The starting design is a nanobody (VHH) modelled against a STAS domain-containing protein from Bacteria candidate phyla. Every structure described here, and every gain, loss or lack of change, is a computational estimate rather than a measurement.

Starting design: EVQLAESGGGLVEPGGSLRLSCAASGRTISNFFVGWGRQAPGKQRELVATITSDGNPRYVDSVKGRFTISRDNAKNTVYLQMNSLKPEDTAVYYCNALSWTDDGPVLFSWGQGTQVTVSS

Target: MKLYLEKKASYSLLKISGNIYLDDLKELRETMQTLANQNKPLIIDLRNLKNAHYKIGLLLRGIKRLFLKRCLPLKIVCKDPYILTVISLFDYDIVYDTTKDLVSAKNIVELKI

This is the structural model for those sequences.
Amino acid sequence: MKLYLEKKASYSLLKISGNIYLDDLKELRETMQTLANQNKPLIIDLRNLKNAHYKIGLLLRGIKRLFLKRCLPLKIVCKDPYILTVISLFDYDIVYDTTKDLVSAKNIVELKI
Amino acid sequence: EVQLAESGGGLVEPGGSLRLSCAASGRTISNFFVGWGRQAPGKQRELVATITSDGNPRYVDSVKGRFTISRDNAKNTVYLQMNSLKPEDTAVYYCNALSWTDDGPVLFSWGQGTQVTVSS
């Protein structure tokens, strides 16, 4: 698993590439929780994932609830239908927080919060 | 509207076999990405297998070599052949179907699923 974090004035961008194993989920959870504390929207870019442990769906459900509680936008960029199936396993409504491309996600998070 | 119906579950001894069906009605799912998941009592849901619209299967490690996912587009149905069943395969099995549209992804979920029980 490789993480790339880009902090912008109006949002944070977390790009995740390679394979997410079960042991990676603790680091991911801590990273995203820390980003929630920065009081900015988060874009999670999954376009370069090859595979992910299915429990990533539990993690993302929890992070989505955390961002919702803070009234912060959360968007996921994902085009691969396999990865989208994995992340939606525990929260089917996550598809409504998902876009095909990064431009669409940026437009949504940059619309007046 | 697409409706998905899971069937083929039952009680089977360890080492036995079952074939699950995910039958779609309302529209064709031939161009949909289809997945099988399961949930054991008191446990979290887990992914089991997926199949692309062009028939490329994917499996989680715990079922590789024992389970086979396939599709029959003429019957608008996706199958999960389960061989060498173990007590840890006991769960409610459910399917879903996913497609991208111009308005975003569309995800169809199942009803109650189909119970598989593996016990001696």

Residues are numbered sequentially along each chain, not by an antibody scheme. The nanobody sits mainly on a helical stretch of the target. F33 of CDR1 lies against target P81, Y82 and T85, and binder L47, T50 and R58 also meet Y82. In CDR3, L98, W100 and P105 gather around target L84, while L107 and S109 join framework W110 at target Y92. Framework residues 44–46 reach target Y54, L58, L89 and F90.

## Variant 1: CDR1 and CDR3

F33->H + G104->V + L107->D is predicted to be deleterious relative to the starting design. Binder L107 covers target Y92 and V95, so aspartate brings charge to a hydrophobic patch, while histidine makes position 33 more polar. The variant cannot be placed reliably, leaving the cause open.

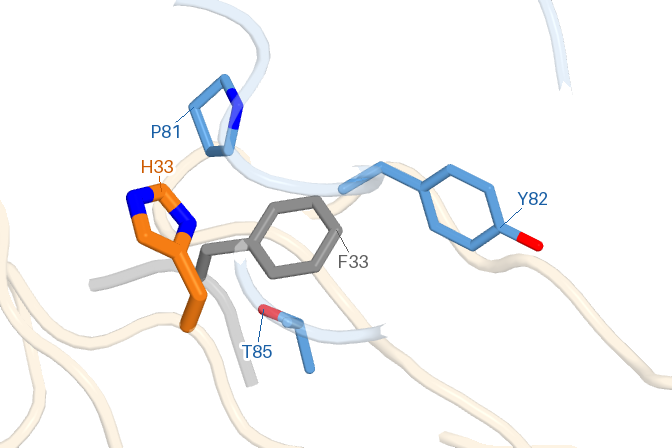
F33->H beside target P81, Y82 and T85, with the old side chain gray, the new one orange and target residues blue. The close-ups each come from a single predicted structure, whose polar contacts are dashed; the text follows the consensus of the predictions, so the two can differ.

## Variant 2: positions 33, 107 and 109

The calculation disfavors F33->L + L107->I + S109->D. The first two mutations keep hydrophobic character but alter shape, and the third puts an acid where serine meets target Y92. No dependable pose emerges to show which matters.

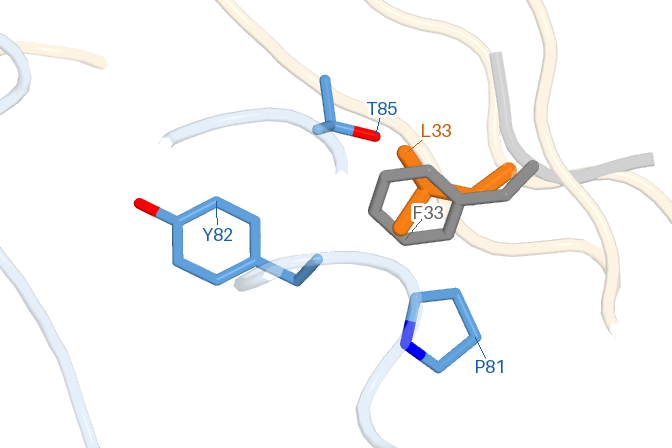
F33->L with target P81, Y82 and T85.

## Variant 3: two aromatic positions

F33->W + W100->E is predicted to be harmful. Binder W100 rests against target L84 and K100 and hydrogen-bonds to the K79 backbone. Glutamate has neither the ring nor its hydrogen-bond donor, a plausible cost, though the pose is uncertain and the bulkier residue 33 may contribute.

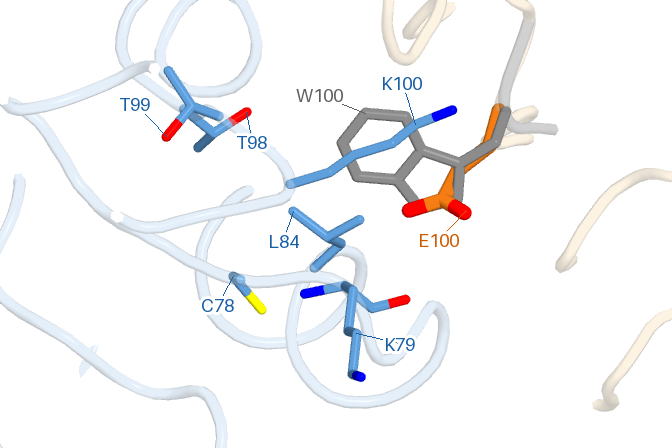
W100->E among target K79, L84, K100 and their neighbors.

## Variant 4: a hydroxyl and a glycine

With F33->Y + T101->G, the modelled interface deteriorates. Tyrosine adds a hydroxyl near target P81 and Y82. Binder T101 only grazes target K100, but glycine could loosen CDR3. Neither idea can be checked without a trustworthy pose.

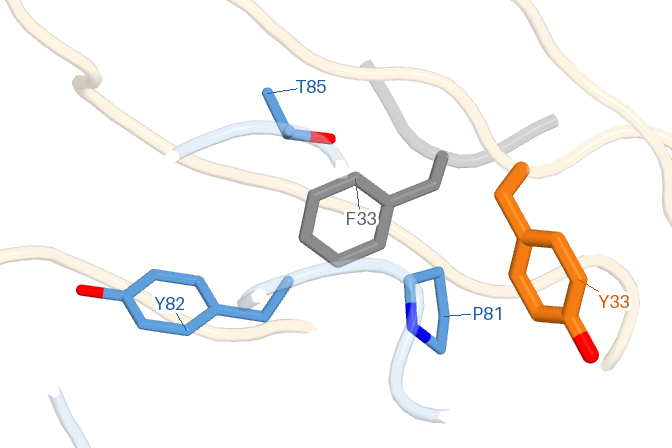
F33->Y near target P81, Y82 and T85.

## Variant 5: positions 58 and 109

R58->N + S109->D is disfavored by the calculation. The original residues touch target Y82 and Y92, respectively. Asparagine may be too short to replace arginine, and aspartate may sit poorly against an aromatic ring, but the new contacts are unresolved.

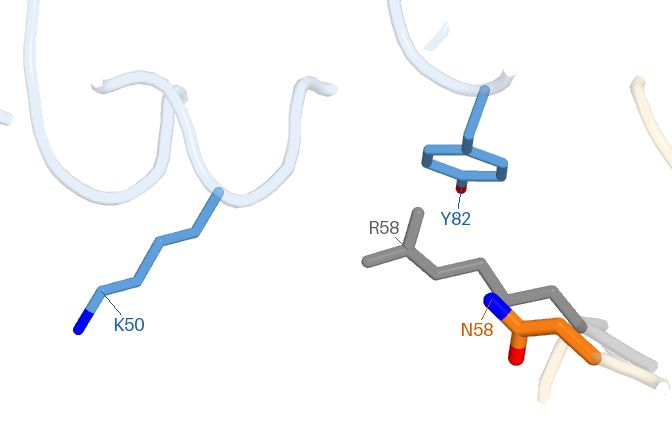
R58->N with target K50 and Y82.

## Variant 6: three hydrophobic contacts

The prediction for F33->I + W100->Y + L107->N is deleterious. The binder gives up a ring at target P81, shrinks another at L84 and turns polar beside V95. Reduced hydrophobic contact is a possible cause, although no convincing placement is found.

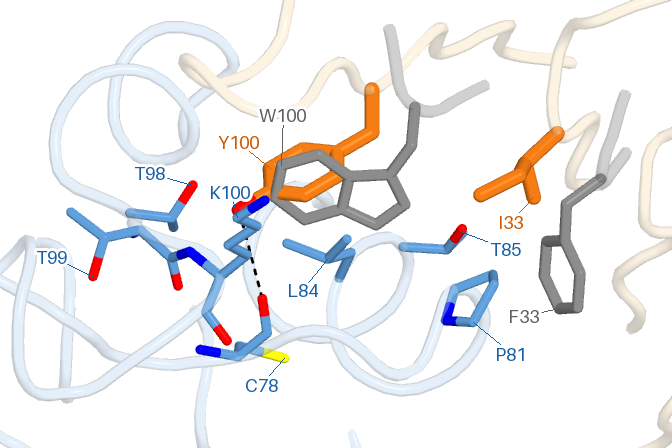
W100->Y and F33->I around target P81, L84, T85 and K100.

## Variant 7: two rings and a proline

The modelled interface deteriorates with F33->Y + L98->F + S109->P. Phenylalanine may crowd the spot where binder L98 meets target P81 and L84, and proline constrains the binder backbone near target Y92. The pose is too doubtful to separate these effects.

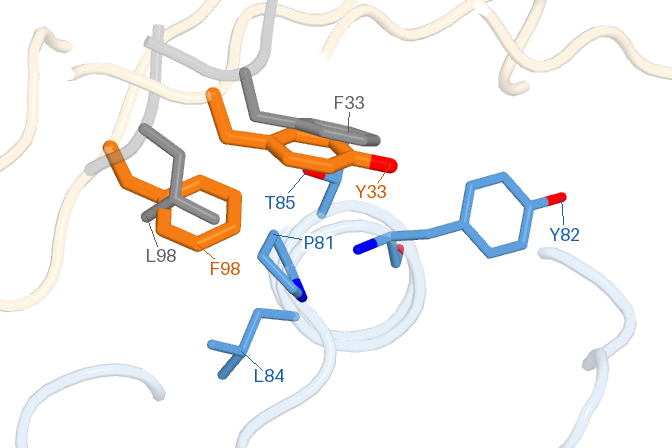
L98->F and F33->Y beside target P81, Y82, L84 and T85.

## Variant 8: two tyrosines and a valine

F33->Y + L98->Y + T101->V is predicted to be harmful, so the starting design remains the working design. Both tyrosines replace residues touching target P81 and might compete for room there, though this variant also lacks a reliable placement.

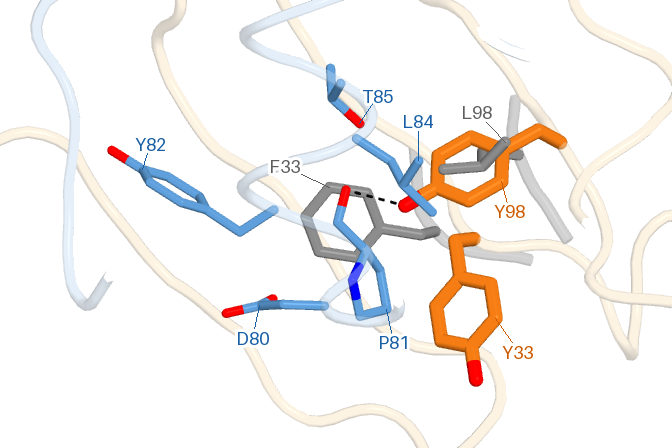
L98->Y and F33->Y with target D80, P81, Y82, L84 and T85.

## Variant 9: the middle of CDR3

D102->G + D103->S + G104->Y is predicted to be beneficial and becomes the working design. None of the old residues holds a steady contact. Now the backbones of G102 and S103 hydrogen-bond to target K100, S103 also bonds to target D101 and S104, and binder Y104 lies against target T99.

Removing two acids may let the loop approach target D101, though no single mutation can be credited. Binder P105 gains contact with target T98, while the bond from binder W100 to target K79 and framework contacts with target Y54 and L58 are lost.

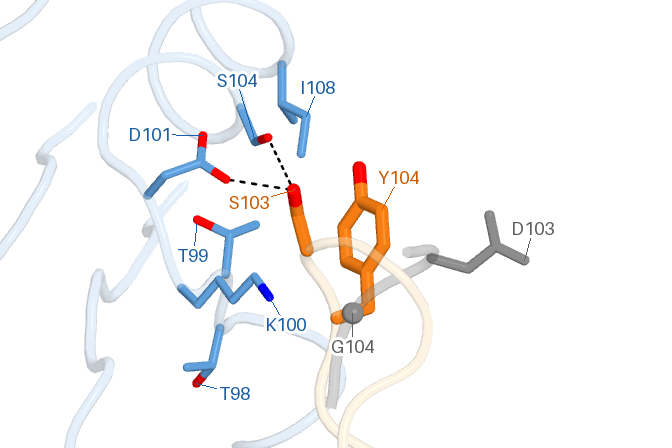
D103->S and G104->Y near target T99, K100, D101 and S104, with the old binder laid onto the new pose.

## Variant 10: the ends of CDR3

The calculation strongly disfavors L98->Y + S109->V relative to the new working design. As in earlier variants with a ring at binder position 98, no pose is dependable. Space near target P81 and L84 may be limited, but valine beside target Y92 could also be responsible.

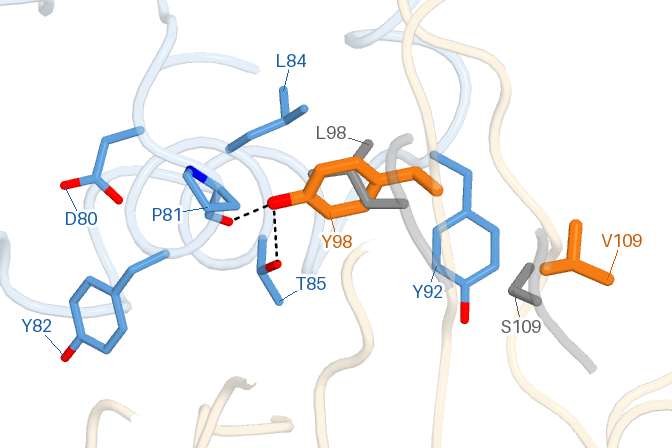
L98->Y and S109->V with target P81, L84, Y92 and nearby residues.

## Variant 11: positions 33 and 98

F33->K + L98->F is predicted to be highly deleterious. A long cationic chain and a rigid ring replace two residues that contact target P81. The new arrangement is undetermined, but the result again fits crowding at binder position 98.

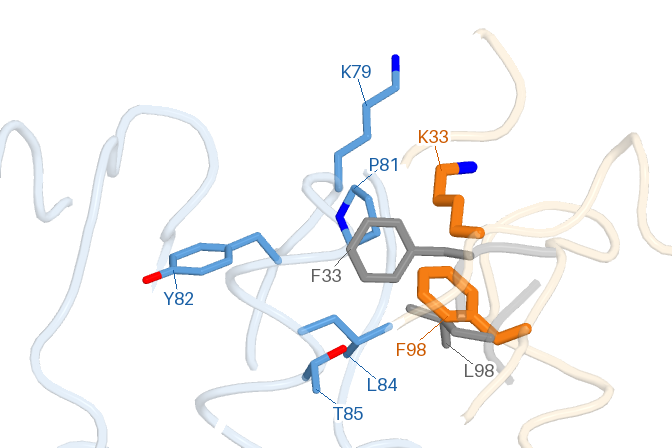
L98->F and F33->K near target K79, P81, Y82, L84 and T85.

## Variant 12: positions 33 and 107

With F33->D + L107->G, the modelled interface improves greatly, and both mutations enter the working design. Binder D33 keeps the contact with target P81 but gives up Y82. G107 merely brushes target Y96, where leucine covered Y92 and V95.

These local losses do not explain the gain. Smaller side chains may let the nanobody settle differently: its L47 now reaches target T85 and V86, and its Q44 reaches Y54. Meanwhile, binder L98, W100 and S103 lose their respective contacts with target L84, K79 and S104.

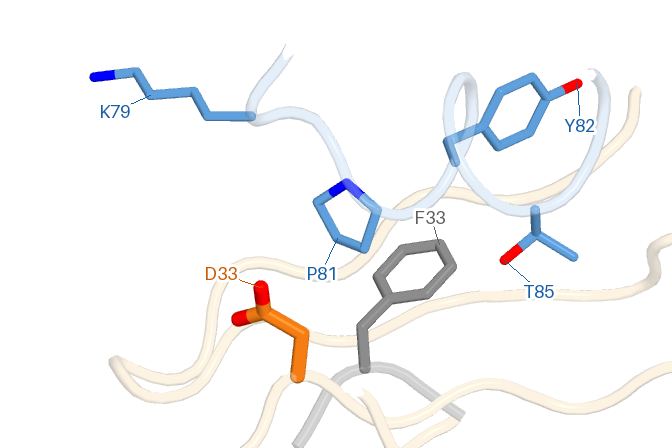
F33->D beside target K79, P81, Y82 and T85.

## Variant 13: CDR2 and CDR3

T52->I + Y104->V is predicted to be very harmful. In the working design, binder Y104 spans target T99, S104 and I108, whereas valine makes no lasting contact. Isoleucine preserves the contact with target P81, so the missing ring is the likelier cause.

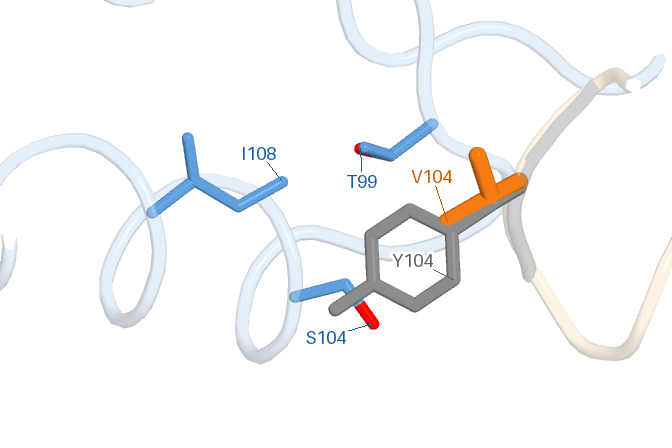
Y104->V with target T99, S104 and I108.

## Variant 14: positions 99 and 101

S99->A + T101->D is predicted to be roughly neutral and is not carried forward. Neither binder position engages the target steadily before or after, which probably explains why even an added charge is tolerated.

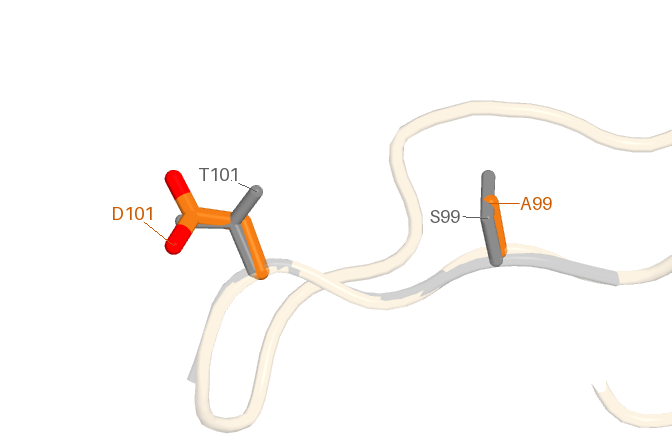
S99->A and T101->D, with no target residue close enough to draw.

## Variant 15: CDR1 and CDR2

The modelled interface deteriorates sharply with D33->I + T52->E. Isoleucine regains contact with target Y82, but glutamate replaces a threonine touching target P81 and lands near target D80, where the like charges probably repel. The pose shifts: binder R45 trades its hydrogen bond to target Y92 for one to the L89 backbone, and binder Q44 leaves target Y54 and F90.

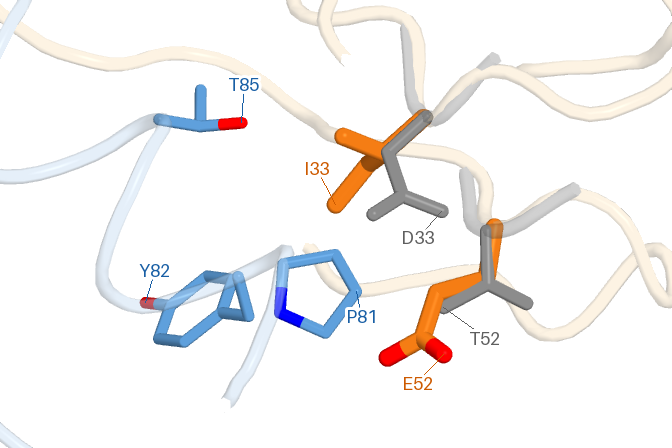
D33->I and T52->E near target P81, Y82 and T85, with the old binder laid onto the new pose.

## Variant 16: positions 59, 103 and 108

Y59->W + S103->G + F108->M is strongly disfavored by the calculation. Binder residue 59 only skims target Y82 either way. Glycine keeps the backbone bond to target K100 but loses serine's bond to D101. Methionine still touches target V95 but loses the Y92 contact and the backbone hydrogen bond to Y96. These CDR3 losses probably outweigh the packing gained elsewhere.

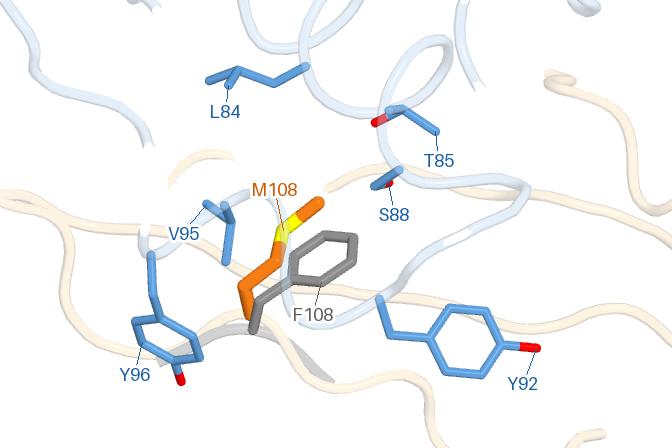
F108->M among target Y92, V95, Y96 and their neighbors.

## The final design

The best design overall is variant 12, predicted to be far better than the start and modelled with a confident interface. It carries F33->D + D102->G + D103->S + G104->Y + L107->G.

Final sequence: EVQLAESGGGLVEPGGSLRLSCAASGRTISNFDVGWGRQAPGKQRELVATITSDGNPRYVDSVKGRFTISRDNAKNTVYLQMNSLKPEDTAVYYCNALSWTGSYPVGFSWGQGTQVTVSS

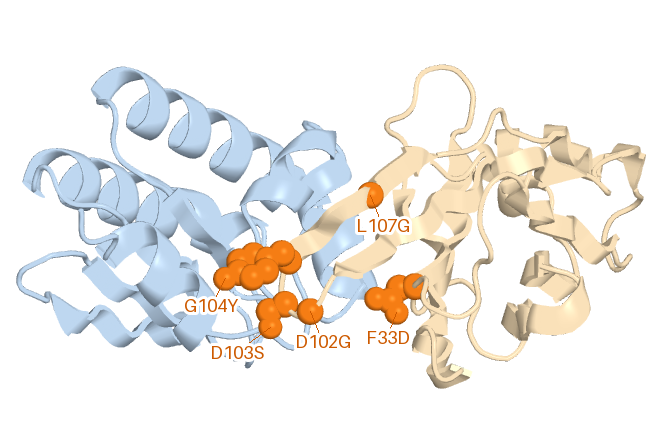
The final complex, with the target pale blue, the binder pale orange and side chains that differ from the start as orange spheres.

## What this target wants

The predictions favor a CDR3 that combines aromatic packing with hydrogen bonds. Binder Y104 covers target T99, S104 and I108, F108 meets target Y92 and V95, and W100 rests on target L84, T99 and K100. A small hydroxyl side chain at binder position 103 suits target D101, with glycine preceding it.

Around target P81 and Y82, the favored binder presents D33, L47, T50, T52 and R58, which also forms a salt bridge with target D80. Framework R45 and W110 hold target Y92. Larger is not always better, since aspartate at 33 and glycine at 107 are favored as a pair over the original hydrophobic residues.

The calculations argue against a ring at binder position 98, an acid at 52, and removing the rings at 100, 104 and 108 or the hydroxyl at 103. Every variant combines mutations, so these single-position preferences remain inferences.